The target is an anti-sigma factor from Acidimicrobiales.

Target sequence: MTAERTTPSTPAAVSADRAATVTLVVPADVRYFRSVRLAVGGLATLVGFDVEAIDDLRIGVDELCGALAEAGDGSDLTFHIETRVGESIRIAGRAPSGSGTPDADRSSFSHQILSVVADAHALDVDGPELSCWLERALADPETGS

Starting minibinder: MRRVRRELREVRRRSSRRAFRKFYRQLRREYEKILPKGRIEGMSYEEILEEAFRRLERMGIYEIIAEESQ

A model of the two together, with the target as the first chain:
Amino acid sequence: MTAERTTPSTPAAVSADRAATVTLVVPADVRYFRSVRLAVGGLATLVGFDVEAIDDLRIGVDELCGALAEAGDGSDLTFHIETRVGESIRIAGRAPSGSGTPDADRSSFSHQILSVVADAHALDVDGPELSCWLERALADPETGS
Amino acid sequence: MRRVRRELREVRRRSSRRAFRKFYRQLRREYEKILPKGRIEGMSYEEILEEAFRRLERMGIYEIIAEESQ
């Protein structure tokens, strides 16, 4: 008896195979933030987001990049982008912190924008590291039951 | 800052994607224009953002957004 991977399908067996992570590193330079936006656009399309959500996510990327570059020491920005096809995207960024104590109020603009374009977000300082992220799930659509 | 939060949510709710993207870019532009002088004059980052919003209101940006969202 040969047991192929074709067990009788049940709905519960399907979803876990769709997770992936893409890592990219860009200079802390506005000219390269476009590369992060393009990567997120392609990955969000793969997940299943519509054009409105993709535009929101690109705005979110601009805010994450700006926050890291402003408070960082000039080192490259590292992004980890987690996708679950048909479900969600999480965009996380890190960079070494610059000198001086970050002013929490400095992030006020970014917090306001991120709260509108993402389901959840954070902008944190953890000792020598800046850490930020946003995440967004596909809306539970009328067609997706 | 409650007024800014409420207004951002309302703009997002009313806007098409293109209209919201234009609003965001204009808001960030005004914010960045105010920021250097505002910080020298002792404005908080939140006050600078509020001033950026007031500038957009005076410029009639909500009327432009409504037209582009139709």
């Amino acid at each position: 008896m040969t047991a192929e991977r074709t067990t009788p399908s049940t709905p519960a067996a399907v979803s876990a195979d769709r997770a992936a992570t893409v890592t990219l590193v860009v200079p802390a330079d506005v000219r390269y933030f476009r590369s992060v936006r393009l990567a997120v656009g392609g990955l969000a399309t793969l997940v299943g987001f519509d054009v409105e959500a993709i535009d929101d996510l690109r705005i979110g990327v601009d805010e994450l990049c700006g926050a890291l570059a402003e408070a960082g020491d000039g080192s490259d920005l590292t992004f980890h982008i987690e996708t679950r096809v048909g479900e969600s995207i999480r965009i996380a960024g890190r960079a070494p912190s610059g000198s001086g104590t970050p002013d929490a109020d400095r992030s006020s603009f970014s917090h306001q924008i991120l709260s509108v374009v993402a389901d959840a977000h954070a902008l944190d300082v953890d000792g020598p590291e800046l850490s930020c992220w946003l995440e967004r799930a596909l809306a539970d659509p009328e067609t997706g039951s | 800052m409650r007024r800014v939060r409420r207004e951002l949510r309302e703009v997002r709710r009313r806007s098409s994607r293109r209209a919201f993207r234009k609003f965001y870019r204009q808001l960030r532009r005004e914010y960045e224009k105010i920021l250097p002088k505002g910080r020298i004059e002792g404005m908080s980052y939140e006050e600078i953002l509020e001033e950026a919003f007031r500038r957009l209101e005076r410029m009639g940006i909500y009327e432009i957004i409504a037209e582009e969202s139709q």

Every structure here is modelled, and every verdict on binding is a prediction drawn from those models, not a measurement.

## Position 5

Does mutating arginine 5 to glutamate, in the binder's first helix, make a poorer binder than the starting design? No, an equivalent one is predicted. Arg5 packs against and hydrogen-bonds to the target's Gln112, and Glu5 keeps a backbone hydrogen bond there, so the arginine seems dispensable. The starting design stays.

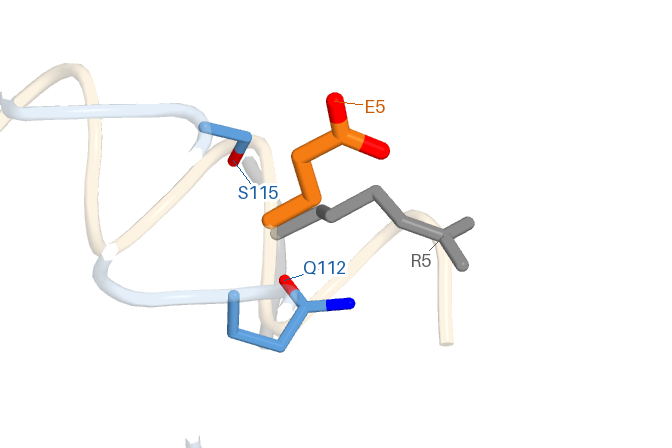
Arginine 5 to glutamate beside the target's Gln112 and Ser115, with the old side chain gray, the new one orange and target residues blue. Only one of the repeated predictions is pictured each time, with dashes for its possible hydrogen bonds; the description keeps to bonds found in a majority of the models.

## Position 21

How does arginine 21 to phenylalanine, in the second helix, fare? Far worse, by prediction. A salt bridge to the target's Asp55 gives way to packing against its Arg37, and the binder shifts, losing some third-helix contacts. The ring apparently cannot make up for the charge pair here, and we leave it.

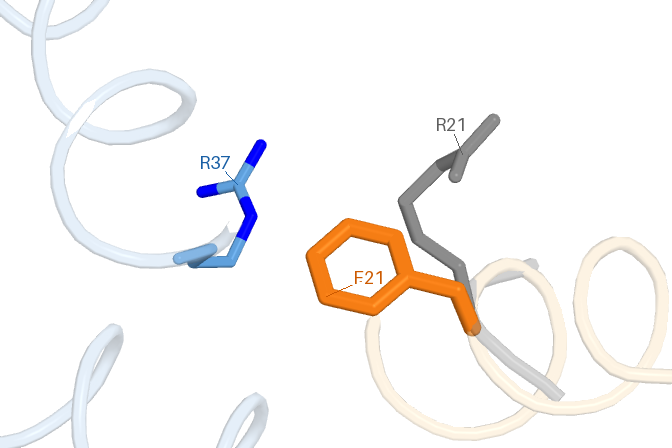
Arginine 21 to phenylalanine near the target's Arg37, with the old binder laid onto the new pose.

## Positions 21 and 31

If we pair arginine 21 to phenylalanine with tyrosine 31 to phenylalanine, does the binder hold on as well as before? Yes, and the model has it holding better. Phe21 now lies against the target's hydrophobic Ile59. Further along the same helix, Tyr31 touched only the target's Phe109, whereas Phe31 also reaches Asp105 and Arg106.

Only the hydroxyl at 31 separates this variant from the previous one, so removing it seems to let both rings settle. This becomes the best design so far.

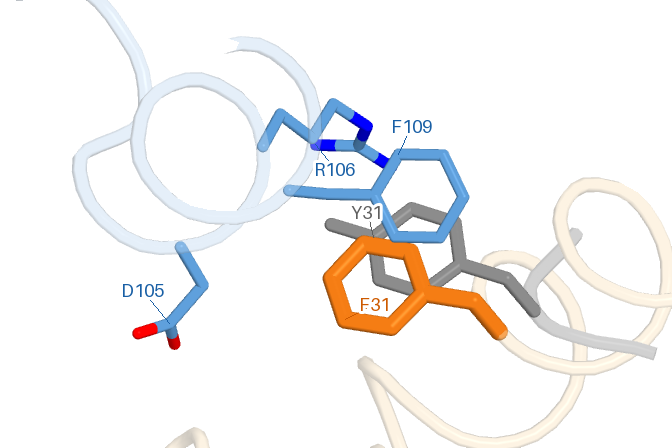
Tyrosine 31 to phenylalanine beside the target's Asp105, Arg106 and Phe109.

## Position 5 in a new setting

What does arginine 5 to glutamate do in this design? Predicted binding improves. Arg5 here only grazes the target's Gln112 and Ser115, while Glu5 makes a backbone hydrogen bond to Gln112 and packs against Val116. The binder's Val4 also gains contacts, suggesting a better-seated first helix. We keep the mutation, and note that its effect depends on its surroundings.

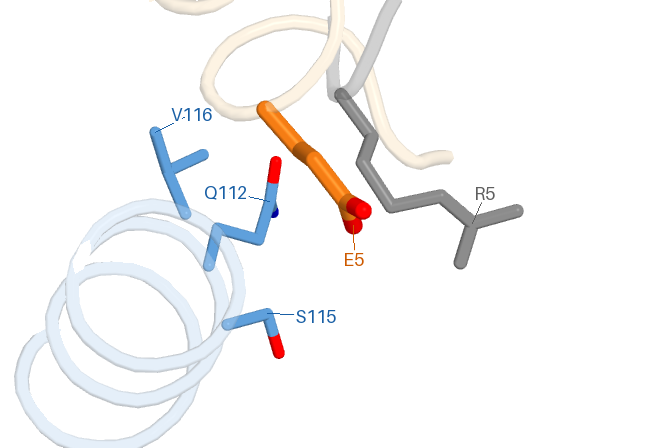
Arginine 5 to glutamate beside the target's Gln112, Ser115 and Val116.

## Positions 15 and 49

With serine 15 to tyrosine and leucine 49 to methionine, should binding be more or less avid? More avid, the model says. Loop position 15 has no lasting target contact either way, and Met49, in the third helix, packs against the target's Phe109 as leucine did. The binder's Tyr24 gains the target's Asp62, but the new contacts of Val4 and Glu5 fade. The contacts do not explain the gain, and we carry both mutations forward.

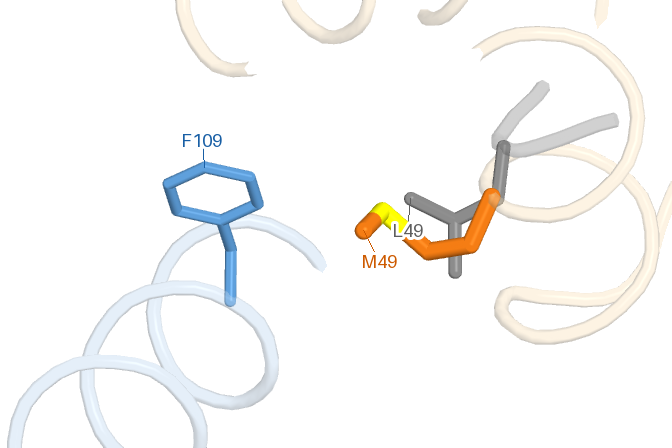
Leucine 49 to methionine against the target's Phe109.

## Positions 45 and 66

Do tyrosine 45 to alanine and alanine 66 to glutamate disrupt the association? Yes, severely, in the prediction. From the third helix, Tyr45 covers the target's Asp105, Ser108, Phe109 and Gln112, and hydrogen-bonds to Gln112. Alanine reaches only Asp105. Position 66, in the fourth helix, has no steady contact, so suspicion falls on the missing ring. Neither mutation stays.

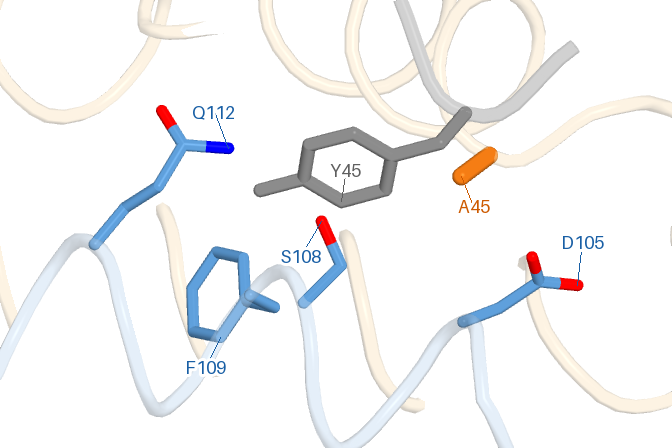
Tyrosine 45 to alanine beside the target's Asp105, Ser108, Phe109 and Gln112.

## Positions 32 and 45

Is a variant with glutamate 32 to aspartate and tyrosine 45 to glycine a poorer binder than the best design so far? Yes, it is predicted to be much poorer, and we drop it. The shorter Asp32, in the second helix, keeps the salt bridge to the target's Arg106 but loses the packing. Gly45 offers just a backbone hydrogen bond to the target's Asp105. Both losses may count, and glycine can also loosen a helix.

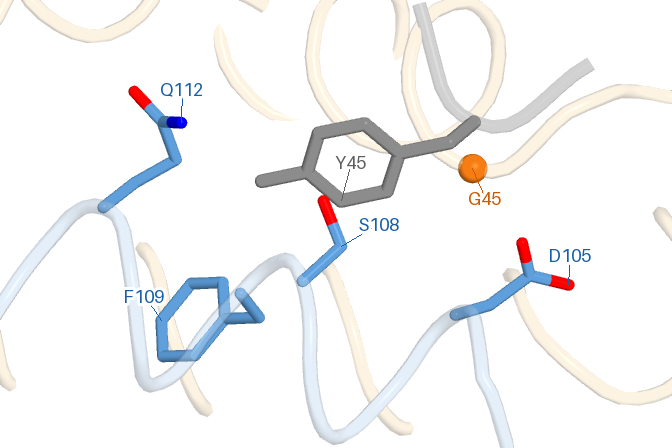
Tyrosine 45 to glycine beside the target's Asp105, Ser108, Phe109 and Gln112.

## Positions 2, 45 and 53

How do arginine 2 to asparagine, tyrosine 45 to alanine and phenylalanine 53 to methionine fare together? Far worse in the model, so none is kept. Asn2 only brushes the target's Gln112, and position 53 has no steady target contact. Ala45 again holds only Asp105 of the target patch that tyrosine covered, a loss shared with the previous two variants.

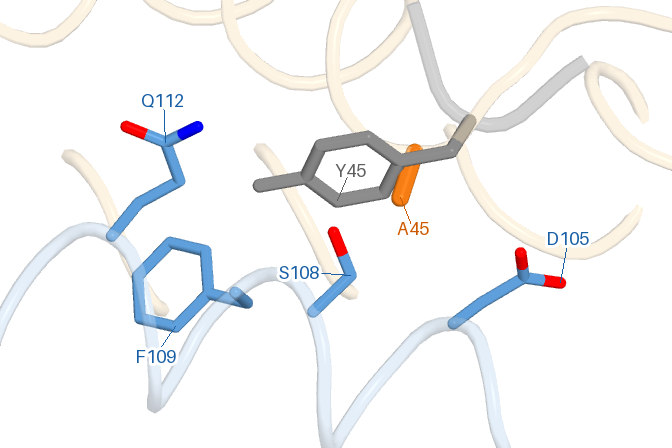
Tyrosine 45 to alanine, shown with the target's Asp105, Ser108, Phe109 and Gln112.

## Positions 17 and 37

After arginine 17 to glycine and lysine 37 to arginine, does the binder still hold on as well? Yes, about as well, by prediction. In the loop before the second helix, Arg17 packs against the target's Glu52 and forms a salt bridge with Asp56. Glycine gives that up, but the neighboring Arg18 gains a backbone hydrogen bond to the target's Asp55, which may compensate. The binder's position 37 makes no steady contact. The best design so far stands.

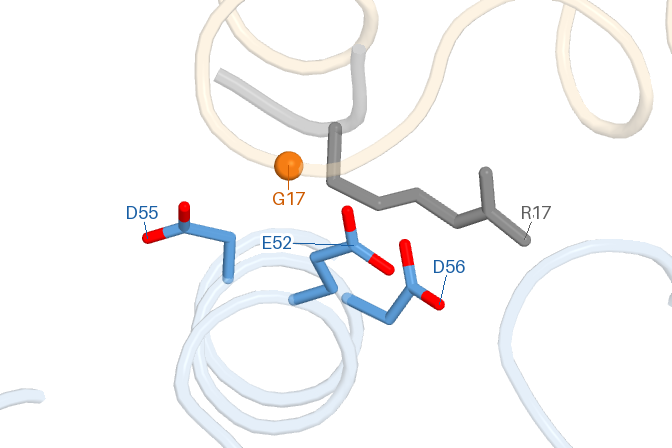
Arginine 17 to glycine near the target's Glu52, Asp55 and Asp56.

## Position 45

What happens with tyrosine 45 to alanine alone? Predicted binding is badly impaired. Alanine scarcely reaches the target's Asp105 and leaves Ser108, Phe109 and Gln112 altogether, and contacts regained by the first helix do not rescue it. Now we can assign blame: this mutation is enough for a large loss, probably because a methyl group cannot replace a broad, hydrogen-bonding ring. Tyr45 stays.

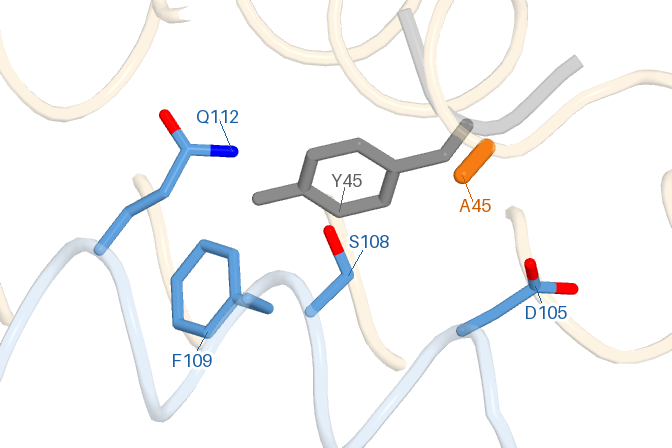
Tyrosine 45 to alanine as a single mutation, beside the target's Asp105, Ser108, Phe109 and Gln112.

## Positions 17, 24 and 45

Would arginine 17 to asparagine, tyrosine 24 to arginine and tyrosine 45 to phenylalanine bind more or less avidly? Much less avidly, the model predicts, and in a different pose. Tyr24, in the second helix, lay across the target's Ile59, Asp62, Glu63 and Ile113. Arg24 instead pairs with Glu63 and Glu70 and packs against Gly66 and Phe109. Asn17 moves to the target's Val30, Arg34 and Arg37, and Phe45 retains only Gln112.

New salt bridges, then, need not mean a better design. With everything moved we cannot single out one mutation, and we discard all three.

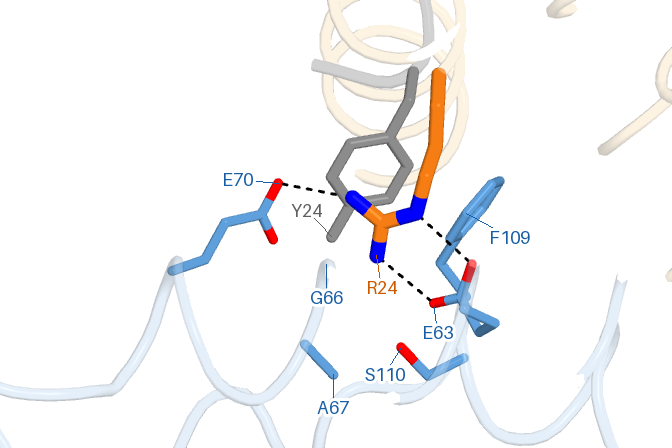
Tyrosine 24 to arginine near the target's Glu63, Gly66, Glu70 and Phe109, with the old binder laid onto the new pose.

## Positions 17 and 41

Do arginine 17 to glycine and glutamate 41 to leucine disrupt the association? No, it is predicted to be about the same. Once more the salt bridge to the target's Asp56 goes and the binder's Arg18 gains its backbone hydrogen bond to Asp55. Position 41, in the second helix, has no lasting target contact. Arg17 looks expendable, but nothing is carried forward.

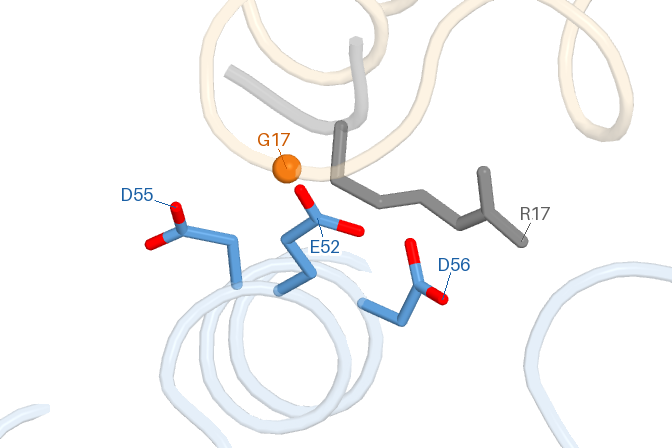
Arginine 17 to glycine, shown with the target's Glu52, Asp55 and Asp56.

## Positions 12 and 18

Do arginine 12 to glutamine and arginine 18 to lysine make a poorer binder? Yes, a far poorer one by prediction, with no pose we can trust. From the first helix, Arg12 formed a salt bridge with the target's Asp56, packed against Val116 and hydrogen-bonded to its backbone. Arg18 merely sat near the target's like-charged Arg58. Lysine keeps its charge while glutamine is neutral and shorter, so position 12 is the likelier cause. Both arginines stay.

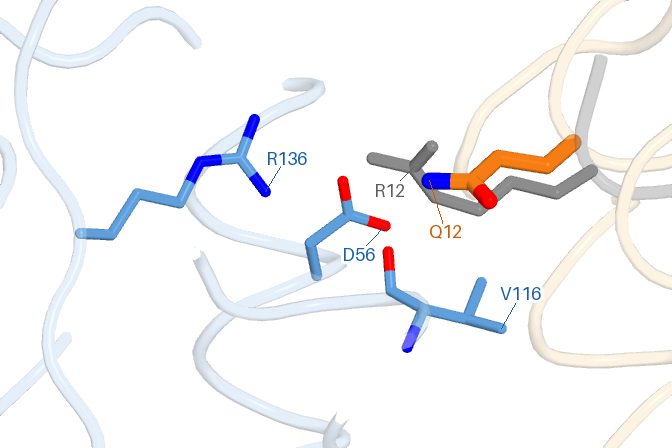
Arginine 12 to glutamine near the target's Asp56, Val116 and Arg136, with the variant laid onto the earlier design's pose.

## Positions 20 and 28

How do phenylalanine 20 to tryptophan and arginine 28 to glutamine, both in the second helix, fare? Far worse, the model says. Trp20 keeps the target's Ile59 and adds Val116 and a hydrogen bond to Asp56. Gln28 still packs against the target's Phe109, but the salt bridge to Glu63 becomes a hydrogen bond, and the binder's Arg39 loses its bridge to Asp105. Lost charge pairs or the bulkier ring could be responsible, and we keep neither mutation.

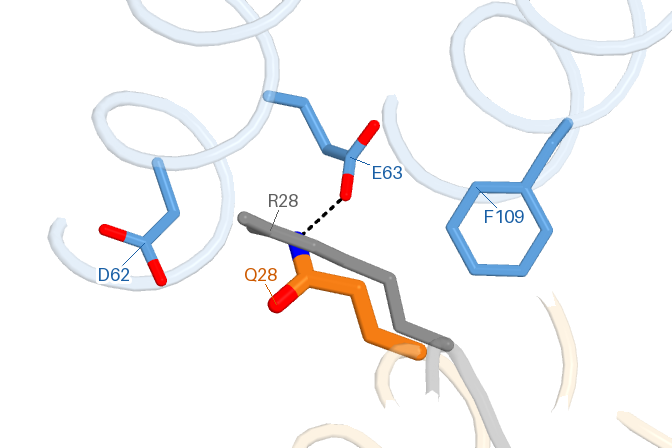
Arginine 28 to glutamine beside the target's Asp62, Glu63 and Phe109.

## Positions 27 and 31

With leucine 27 to methionine and phenylalanine 31 to isoleucine, does the second helix hold on as well as before? No, the predicted hold is much weaker. Both positions still touch the target's Phe109, but Ile31 misses Asp105 and Arg106, and the binder's Tyr24 loses packing against Asp62 and Glu63. A branched side chain may lack the ring's reach, though methionine could share the blame. We set both aside.

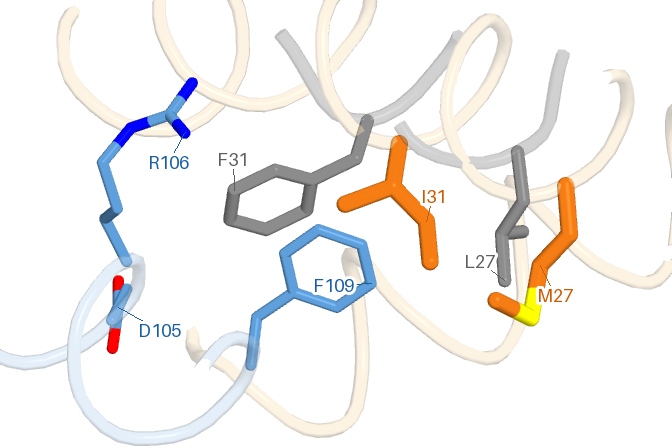
Phenylalanine 31 to isoleucine and leucine 27 to methionine beside the target's Asp105, Arg106 and Phe109.

## Positions 17, 26 and 68

What comes of arginine 17 to glycine, glutamine 26 to glutamate and glutamate 68 to isoleucine? Predicted binding improves, and this becomes the best design so far. Gly17 again surrenders the bridge to the target's Asp56, while the binder's Ser16 now packs against Glu52. Positions 26 and 68, in the second and fourth helices, make no steady target contact. Since Gly17 brought no gain with other partners, these two may help indirectly, but the contacts do not show how.

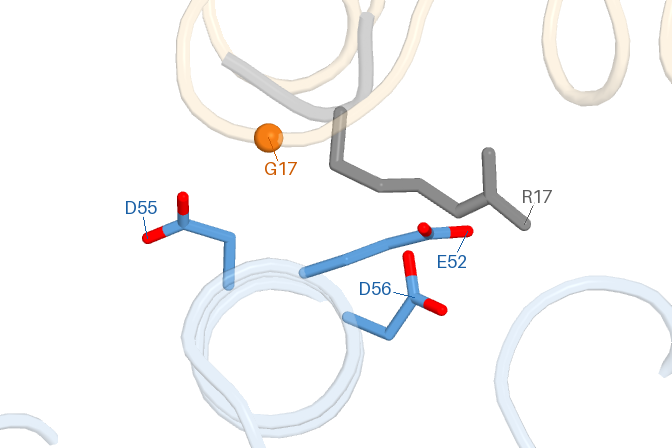
Arginine 17 to glycine beside the target's Glu52, Asp55 and Asp56.

## Position 18

Does arginine 18 to phenylalanine bind more or less avidly? About equally, by prediction. At the start of the second helix, either residue makes a backbone hydrogen bond to the target's Asp55, so the side chain seems to matter little. The binder's Arg25 also loses a salt bridge to the target's Asp62 at no clear cost. We stay with arginine.

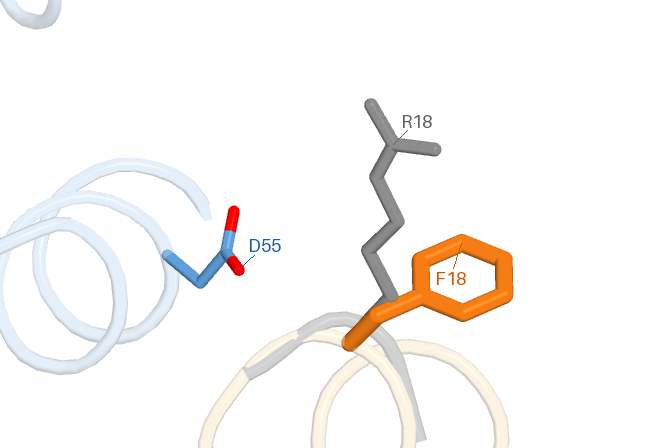
Arginine 18 to phenylalanine beside the target's Asp55.

## Positions 28 and 31

Do arginine 28 to proline and phenylalanine 31 to valine disrupt the association? Yes, severely: the model finds no reliable placement. Arg28 supplied a salt bridge to the target's Glu63, Phe31 covered Asp105 and Arg106, and both packed against Phe109. Proline is uncharged and tends to break helices, and valine is much smaller than the ring. Either could do the damage, and neither is kept.

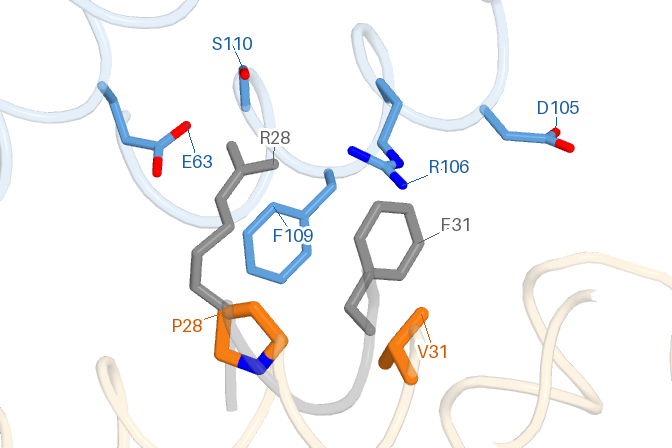
Arginine 28 to proline and phenylalanine 31 to valine near the target's Glu63, Asp105, Arg106 and Phe109.

## Another pairing at 21 and 31

Do phenylalanine 21 to arginine and phenylalanine 31 to tyrosine, the starting residues, make a poorer binder? Yes, a poorer one is predicted. Arg21 keeps the target's Ile59 and forms a salt bridge with Asp62, but loses packing on Arg58 and sits near the like-charged Arg37. Tyr31 hydrogen-bonds to the backbone of the target's Asp105, but it and the binder's Glu32 both lose packing on Arg106. The new polar contacts apparently do not repay these losses, so both phenylalanines stay.

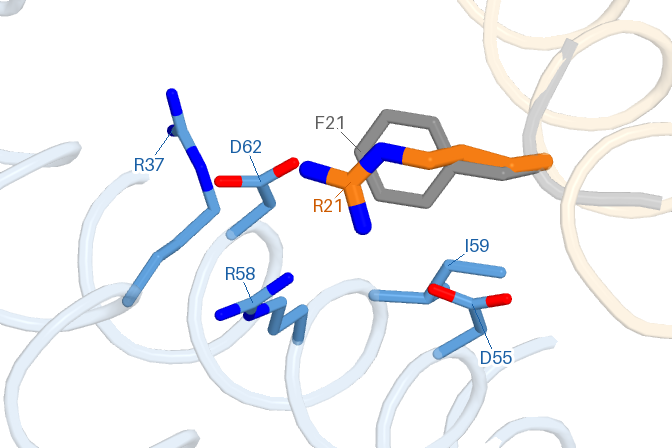
Phenylalanine 21 to arginine among the target's Arg37, Asp55, Arg58, Ile59 and Asp62.

## What the target wants

The best design overall carries Glu5, Tyr15, Gly17, Phe21, Glu26, Phe31, Met49 and Ile68. It is predicted to bind far better than the start, with a confidently modelled interface.

Final sequence: MRRVERELREVRRRYSGRAFFKFYRELRREFEKILPKGRIEGMSYEEIMEEAFRRLERMGIYEIIAEISQ

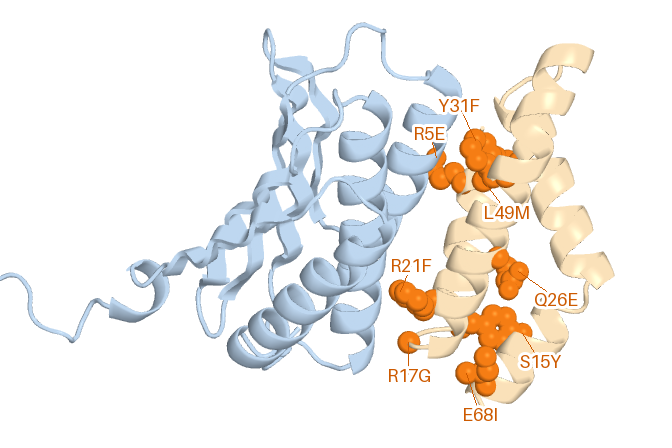
The whole final complex, with the target pale blue, the binder pale orange and the side chains that differ from the start as orange spheres.

The predictions favor a binder that surrounds the target's Phe109 with large, mostly hydrophobic side chains: Leu27, Phe31, Tyr45 and Met49. Tyr45 has the firmest support, since replacing it with alanine is costly on its own. The binder's Phe20, Phe21 and Tyr24 cover the target's Ile59, with Phe21 favored when Phe31 accompanies it.

Around this packing, the models favor charge pairs from the binder's Arg12 to the target's Glu52 and Asp56, from Arg28 to Glu63, and from Glu32 to Arg106, though these positions are only ever changed alongside others. The binder's positions 17 and 18 can do without arginine.

The predictions argue against small residues at 45, and more tentatively against branched ones at 31, neutral ones at 12 and 28, and trading Tyr24 for a charge.